Substitutions in a minibinder against a cyanobacterial transposase helix-turn-helix domain

The binder covered a largely helical, leucine-rich surface of the target, a transposase helix-turn-helix domain-containing protein from Cyanophyceae. Arginine, lysine and glutamine side chains lay among and around the nonpolar ones. All structures and effects reported here were computed by structure prediction, and none was measured.

Target sequence: MSEILNYIEKNPKETKRLIGLDYEQLQQLMENAVRLHNEKQAELEAKKVRLIAGGGGRKPKLLVKEQIILTLVYLRHMTTFQLLGIQFGVSESTANDMFNYWLPNLRELLPSSLLEQVKKTLPTMK

Starting binder, 73 residues: SKNPYGLSESQVSFALILLARLLKFDLKKGAKAKDVLKAKDRLFKAARKEYGMSDKAIKKTKKRFLKVVGLDN

This is the structural model for those sequences.
């Protein structure tokens, strides 16, 4: 568990300052994000059942919640992926990969009518 | 209208600010400021019309939105 996630759980009133959401908003986002992630992982596993069944057993480098926090920290503070990697105990390239995965997923979790307004004006923004 | 969660005014404001941070990232990747400002106008029109966001909350959130994207005056 990353130090930032542990700090937020022990200091929920500091959440908005650290990541740009208050604690309740973070919990709602986390529930929805974990659900979306699990749905996408289930779809991928259904397509790869035969290839993965003999080789499954990968450990994620960060928990899903930690990956989401990493992404929100970047969006809140506009730090570097190098510093983010140091903070979360992963490589710079791993931090970048987690951000690139979660950025579009966070967009998907936004109210769809609002997201459509952005897509109409910036169609390459996906 | 597509409000799948029945969002409160504060939740709509949060969604708009999260969109601002995402749009700032898109500006860094080459999106044009003109298009981001157009997206802002459409977003706040939808926030008023579809989510009933008050004029006061819109004014406050719009100011913060522009500051976040770096397009404030």
């Amino acid at each position: 568990m990353s130090e930032i996630l542990n700090y937020i759980e022990k200091n929920p009133k500091e959440t908005k300052r650290l990541i740009g959401l208050d604690y309740e908003q973070l919990q709602q986002l986390m529930e929805n994000a974990v659900r979306l992630h699990n749905e996408k992982q289930a779809e991928l596993e259904a397509k790869k059942v035969r290839l993965i069944a003999g080789g499954g057993g990968r450990k994620p480098k960060l928990l899903v919640k930690e990956q989401i926090i990493l992404t929100l920290v970047y969006l809140r503070h506009m730090t570097t992926f190098q510093l983010l990697g140091i903070q979360f105990g992963v490589s710079e390239s791993t931090a970048n990969d987690m951000f690139n995965y979660w950025l579009p997923n966070l967009r998907e979790l936004l109210p769809s009518s609002l997201l459509e307004q952005v897509k109409k004006t910036l169609p390459t923004m996906k | 209208s597509k409000n799948p969660y029945g969002l409160s005014e504060s939740q709509v404001s949060f969604a708009l600010i999260l969109l601002a941070r995402l749009l700032k990232f898109d500006l860094k990747k080459g999106a044009k400021a003109k298009d981001v400002l157009k997206a802002k106008d459409r977003l706040f029109k939808a926030a008023r019309k579809e989510y009933g966001m008050s004029d006061k909350a819109i004014k406050k959130t719009k100011k913060r939105f522009l500051k976040v994207v770096g397009l404030d005056n």

In the starting model, helix 1 of the binder ran across target Leu21, Leu75, Leu103 and Leu110, while helix 2 lay against the target stretch from Ser113 to Leu122. A script chose two binder substitutions per round, and each variant was compared with the current lead, initially the starting design.

Round 1. A39S and L43A altered helix 2, where Ala39 grazed target Val118, Thr121 and Leu122, and Leu43 packed against target Leu114, Gln117 and Val118. The pair was predicted to be detrimental to binding and was discarded. The variant could not be placed reliably, so its contacts were unknown. Truncating the leucine may have left a gap over the nonpolar patch, although the serine could also have contributed.

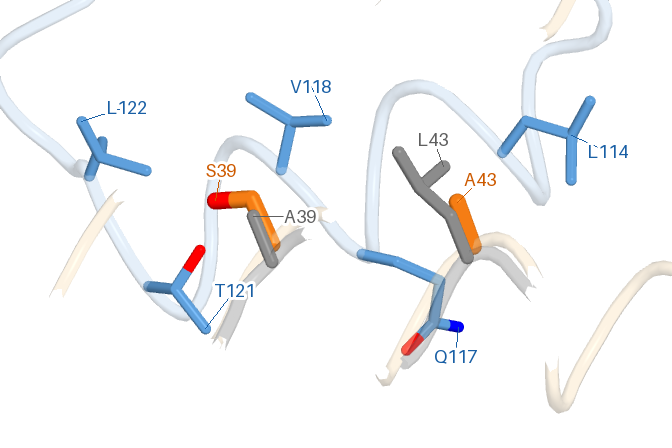
L43A and A39S, laid onto the earlier pose, beside target Leu114, Gln117, Val118, Thr121 and Leu122, with old side chains gray, new ones orange and target residues blue. In every panel, a dashed line is a polar contact in that particular model; only those that persist from model to model count as bonds in the text.

Round 2. L22Q and D26F fell in helix 1. Leu22 rested on target Leu75, Leu103 and Arg107, while Asp26 formed a salt bridge with that arginine and touched target Met125. Predicted binding deteriorated, and the starting design was kept. No dependable pose emerged. Putting an amide among leucines and removing a charge pair were both plausible costs.

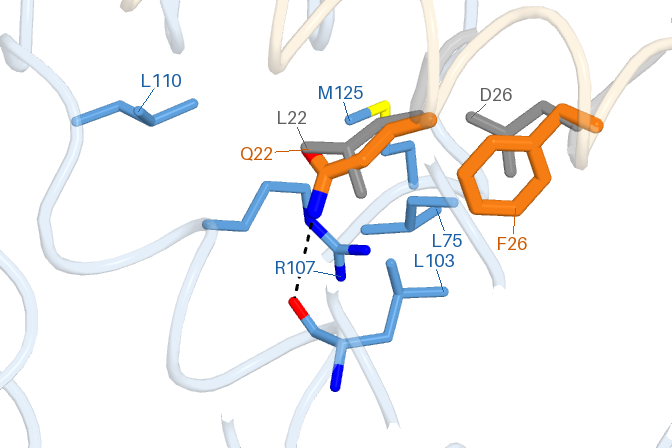
L22Q and D26F near target Leu75, Leu103, Arg107, Leu110 and Met125.

Round 3. F14A and L22K replaced Phe14, which lay against target Leu21 and Gln25, and again Leu22. The modelled association was weaker than in the current lead, and the variant was dropped. Its position on the target was also uncertain. Alanine removed a broad nonpolar surface, and lysine would probably have brought a positive charge close to target Arg107.

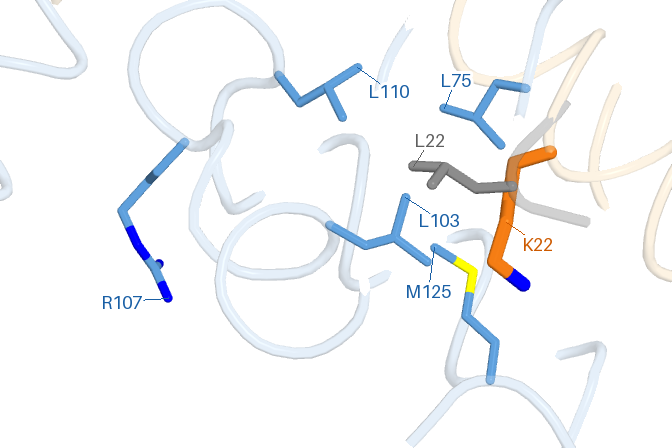
L22K near target Leu75, Leu103, Arg107, Leu110 and Met125.

Round 4. L22F was paired with Y51F, in helix 2. Leu22 had the contacts described above, and Tyr51 hydrogen-bonded to target Ser113 and packed on target Leu114. The binder was predicted to bind far better, and both substitutions were carried forward. Phe22 kept the leucine's partners and added target Leu106 and Leu110. Phe51 gave up the hydrogen bond and lay on target Pro111 and Leu114, while binder Ala15 lost contact with that proline. Fuller coverage of nonpolar surface probably explained the gain, which could not be apportioned between the two rings.

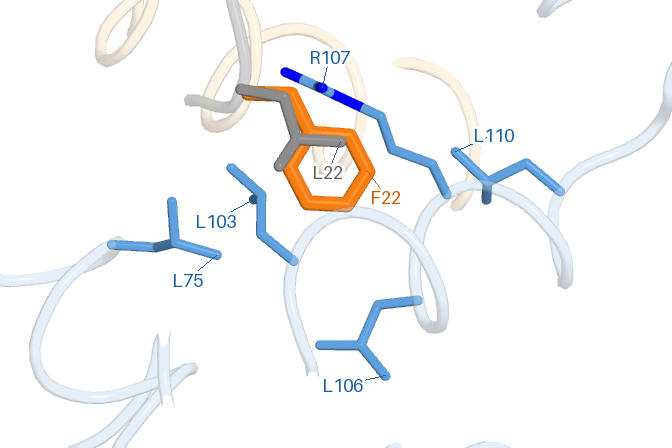
L22F with target Leu75, Leu103, Leu106, Arg107 and Leu110.

Round 5. L7T changed a loop residue that just reached target Pro111, and F22Q replaced the ring lying among the target leucines and Arg107. Together they rendered the binder much less sticky in the prediction, and neither was retained. The pose shifted, and Thr7 made no persistent contact. Gln22 touched only target Arg107, to which it hydrogen-bonded. That bond was apparently poor compensation for the lost leucine packing.

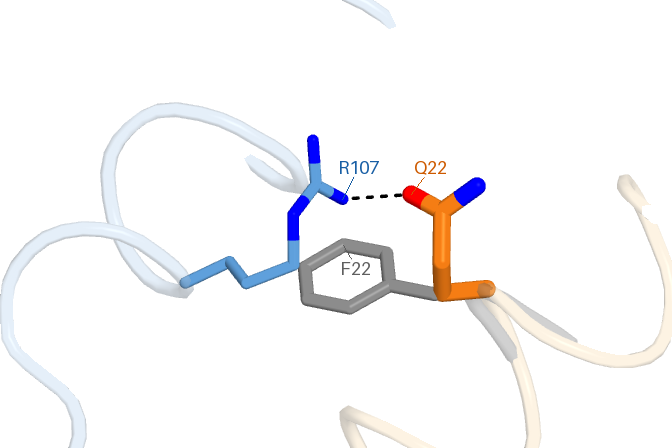
F22Q beside target Arg107, with the old binder laid onto the new pose.

Round 6. Q11F and L18I altered two helix 1 residues that, in the current lead, only brushed target Gln28 and Leu110, respectively. Introducing them gave an improvement in predicted binding, and this variant became the current lead. The binder settled into a different pose, with Phe11 on target Leu21 and Pro111, and Ile18 on target Leu103, Leu106, Arg107 and Leu110. Binder Phe14 also reached target Leu29 and Leu72, whereas binder Tyr5 lost its hydrogen bonds to target Ser112. The benefit may have come from reseating the whole helix on nonpolar surface.

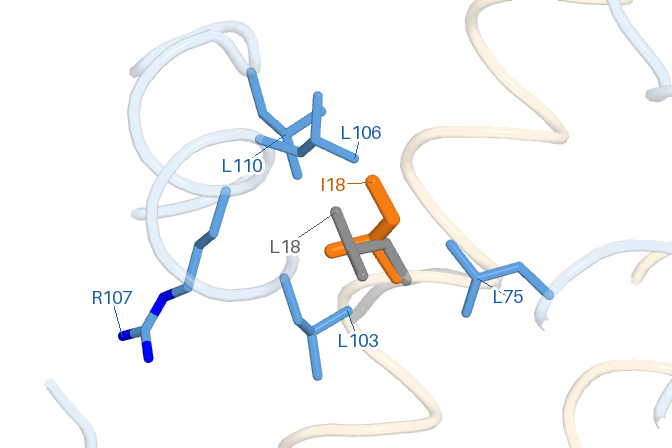
L18I with target Leu75, Leu103, Leu106, Arg107 and Leu110, the old binder laid onto the new pose.

Round 7. S10R and F22W enlarged two helix 1 side chains. Ser10 skimmed target Lys16, Gly20, Leu21, Asp22 and Gln25, and Phe22 now sat against target Leu103, Pro104 and Arg107. The pair was predicted to be strongly detrimental and was rejected. No trustworthy complex was obtained. Tryptophan may have been too large for the phenylalanine's site, or arginine may have been crowded or repelled near target Lys16.

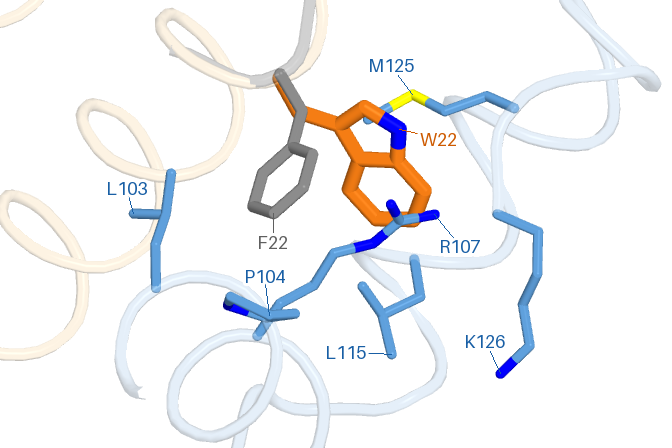
F22W, laid onto the earlier pose, near target Leu103, Pro104, Arg107, Leu115, Met125 and Lys126.

Round 8. L19F and R42S replaced Leu19, which packed from helix 1 against target Arg107, Leu110 and Leu114, and Arg42, which leaned from helix 2 on target Gln117. Computed binding deteriorated, leaving the current lead in place. Phe19 added target Leu115 and Val118, but Ser42 only grazed target Gln117 and Thr121, and binder Phe25 lost target Leu103. The ring may have wedged helix 1 outward, or the serine may have been too short to replace the arginine's packing.

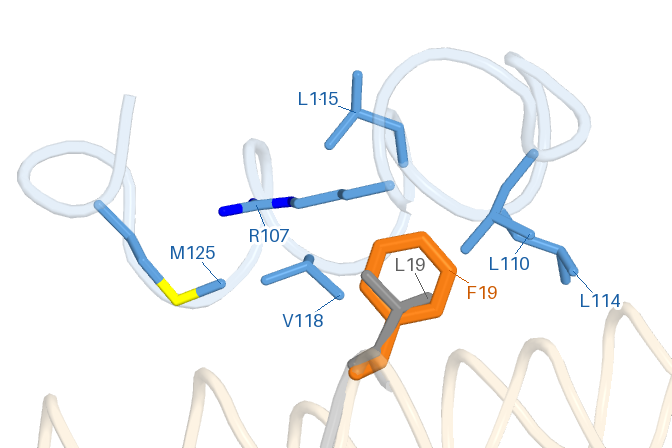
L19F with target Arg107, Leu110, Leu114, Leu115, Val118 and Met125.

Round 9. N3F changed a loop residue with no lasting target contact, and S10Y changed the serine lying lightly against target Lys16 and its neighbours. The predicted association was weaker than in the current lead, and the pair was set aside. Phe3 found no steady partner. Tyr10 packed on and hydrogen-bonded to target Lys16, while binder Ile18 lost target Leu106. The contacts gave no clear explanation, although both large replacements for Ser10 had appeared in poorer variants.

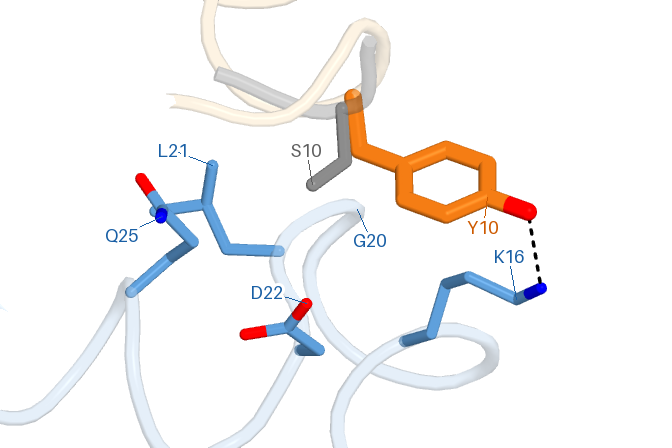
S10Y with target Lys16, Gly20, Leu21, Asp22 and Gln25.

Round 10. S8P altered a loop serine touching target Gln25, and L19D replaced the leucine on target Arg107, Leu110 and Leu114. The binder ended up binding far worse in the model, so neither was adopted. Pro8 hardly reached the glutamine. Asp19 formed a salt bridge with target Arg107 but lost both leucines, and binder Ile18 also lost target Leu110. Placing a carboxylate beside nonpolar surface probably cost more than the charge pair returned, though the proline may have added strain.

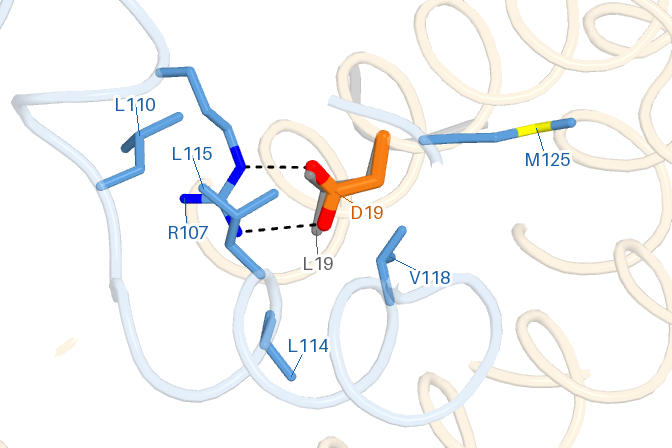
L19D near target Arg107, Leu110, Leu114, Leu115, Val118 and Met125.

Round 11. V36L and R42Q both lay in helix 2, where Val36 had no stable target contact and Arg42 rested on target Gln117. They were predicted to make the binder much less sticky and were not kept. Leu36 reached target Leu122, and Gln42 still packed on target Gln117. These contacts did not account for so large a decline.

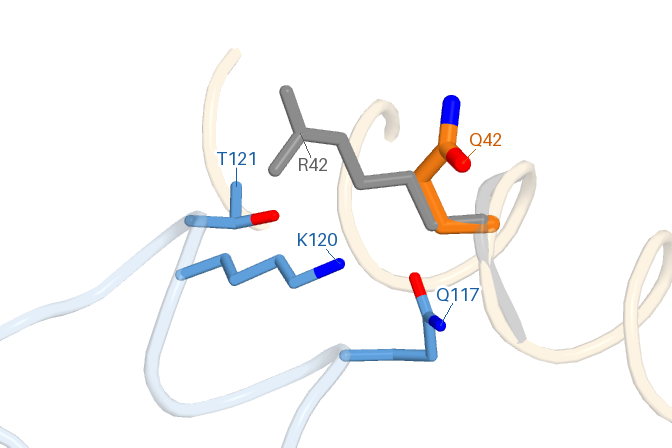
R42Q with target Gln117, Lys120 and Thr121.

Round 12. D26V replaced an aspartate that by now packed only on target Met125, and A46Y replaced a helix 2 alanine in glancing contact with target Leu114 and Gln117. The result was a large decline in predicted binding, and the current lead stood. Val26 added target Leu122, and Tyr46 packed on target Ser113 and Gln117, hydrogen-bonding to the serine. However, binder Glu50 lost its own bond to that serine, and binder Arg42 came near the like charge of target Lys120. The bulky ring may have disturbed helix 2, but losing the aspartate could also have mattered.

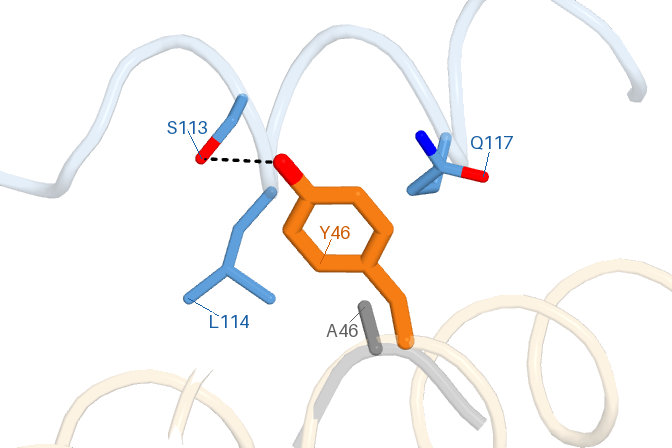
A46Y with target Ser113, Leu114 and Gln117.

Round 13. Y5G removed a loop side chain touching target Asn32, and R21H replaced a helix 1 arginine lying on target Leu103. The pair was predicted to be beneficial and was carried forward. Gly5 made no regular contact, whereas His21 packed on target Leu75, Phe99 and Leu103. Binder Phe14 gained target Leu75, and binder Phe11 lost target Pro111. A compact, mostly uncharged ring probably suited this nonpolar cluster better than arginine, although the glycine's contribution was not separated.

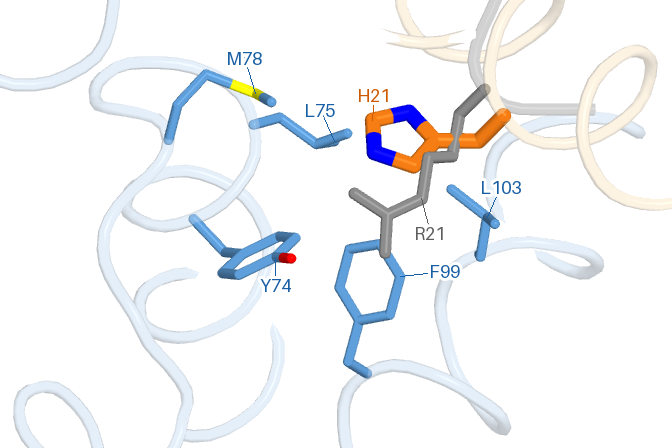
R21H with target Tyr74, Leu75, Met78, Phe99 and Leu103.

Round 14. R42K and A46V revisited the arginine on target Gln117 and the alanine just touching target Leu114 and Gln117. Predicted binding persisted essentially unchanged, and the current lead was retained. Lys42 preserved the glutamine contact, and Val46 packed on target Ser113, Leu114 and Gln117. Set against the serine and glutamine variants, this suggested that position 42 preferred a long, basic side chain. Position 46 seemed to have room for modest growth.

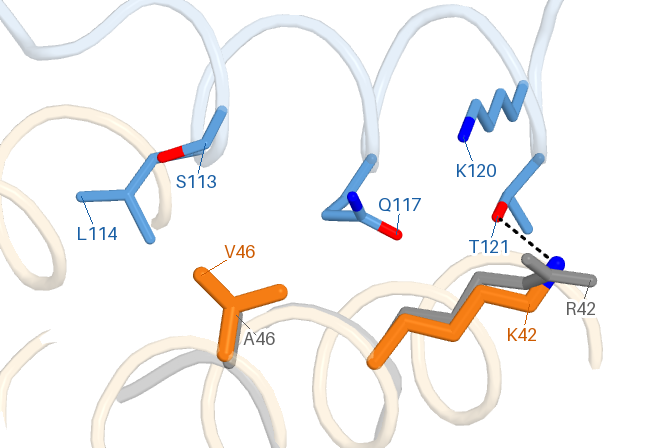
A46V and R42K with target Ser113, Leu114, Gln117, Lys120 and Thr121.

Round 15. F11I and F51Y changed the rings lying on target Leu21 and on target Pro111 and Leu114, respectively. The modelled association was weaker than in the current lead, and both phenylalanines stayed. Ile11 still touched target Leu21, and Tyr51 kept its packing while regaining the hydrogen bond to target Ser113. The contacts did not explain the loss. The smaller isoleucine may have covered less surface, or the hydroxyl may have been costly to withdraw from water.

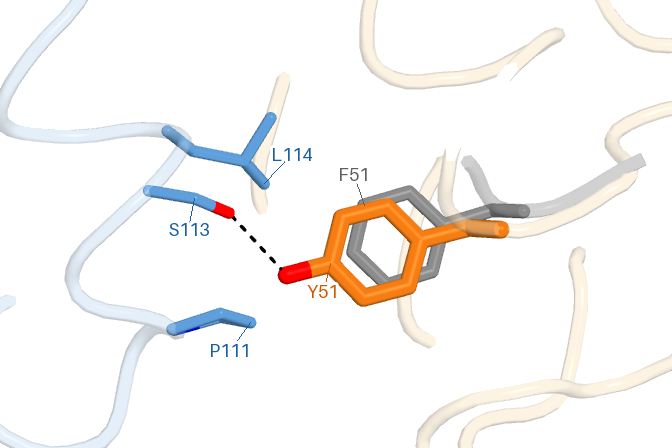
F51Y with target Pro111, Ser113 and Leu114.

Round 16. L7Q replaced the loop leucine grazing target Pro111, and A39Q replaced the alanine now resting on target Thr121. The binder was expected to bind about as well as before, and the pair was not taken up. Gln7 had no consistent contact. Gln39 packed on target Val118 and hydrogen-bonded to the backbone of target Lys119, but binder Lys38 lost target Thr121 and binder Glu50 lost its bond to target Ser113. Gains and losses may have cancelled.

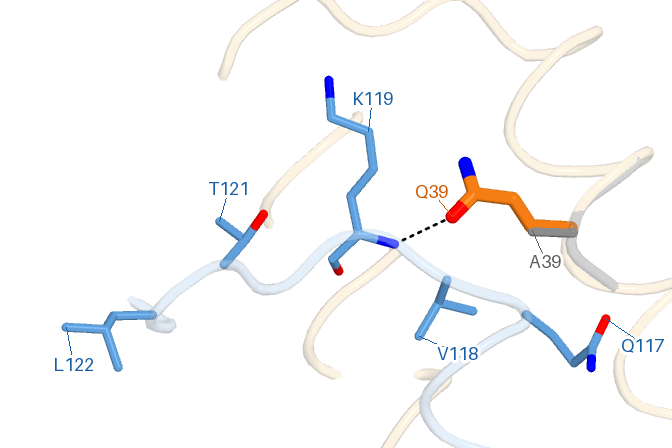
A39Q with target Gln117, Val118, Lys119, Thr121 and Leu122.

Round 17. L43I altered the leucine on target Leu114, Gln117 and Val118. R64L replaced a helix 3 arginine that hydrogen-bonded to the backbone of target Leu75 and lay near the like charge of target Arg76. The prediction made the binder no more or less sticky, and the current lead remained. Ile43 touched its partners only lightly, while Leu64 packed on target Met78. Relief of repulsion and new packing may have offset the lost hydrogen bond and looser fit.

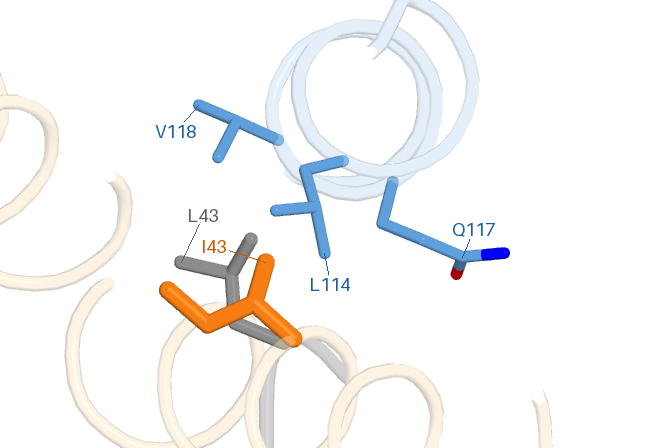
L43I with target Leu114, Gln117 and Val118.

The best design overall was that of round 13, carrying Y5G, Q11F, L18I, R21H, L22F and Y51F. Its interface was modelled with confidence, and its predicted binding was far better than that of the starting design.

Final binder: SKNPGGLSESFVSFALIILAHFLKFDLKKGAKAKDVLKAKDRLFKAARKEFGMSDKAIKKTKKRFLKVVGLDN

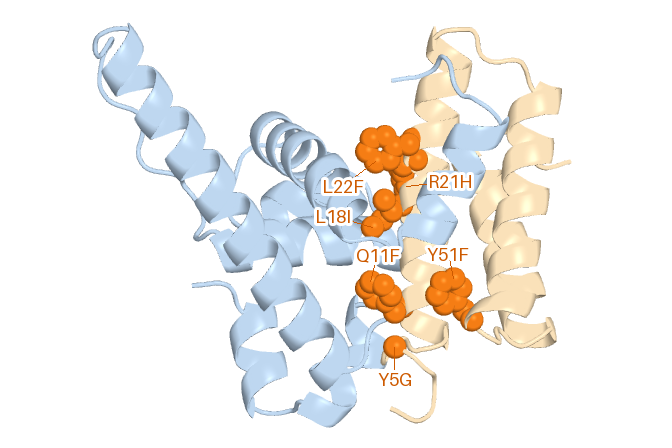
The whole final complex, with the target pale blue, the binder pale orange and side chains that differ from the start shown as orange spheres.

The predictions favored a mostly nonpolar face on binder helix 1, although paired substitutions left every single-position preference an inference. Phe11 and Phe14 covered target Leu21, with Phe14 extending to target Leu72 and Leu75. Ile18 and Leu19 supplied aliphatic packing around target Arg107 and Leu110. Position 21 appeared to suit a compact ring against target Leu75, Phe99 and Leu103. Position 22, beside target Leu103, Pro104 and Arg107, did best with phenylalanine; variants with glutamine, lysine or tryptophan there all fared worse.

On binder helix 2, the predictions favored leucine or isoleucine at position 43 and phenylalanine at 51, both near target Leu114, with arginine or lysine at 42 and a small residue at 46. They disfavored variants with large side chains at position 10 or nonpolar replacements for Asp26. Above all, they argued against giving up packing on the target's leucines for a hydrogen bond or salt bridge to its Arg107.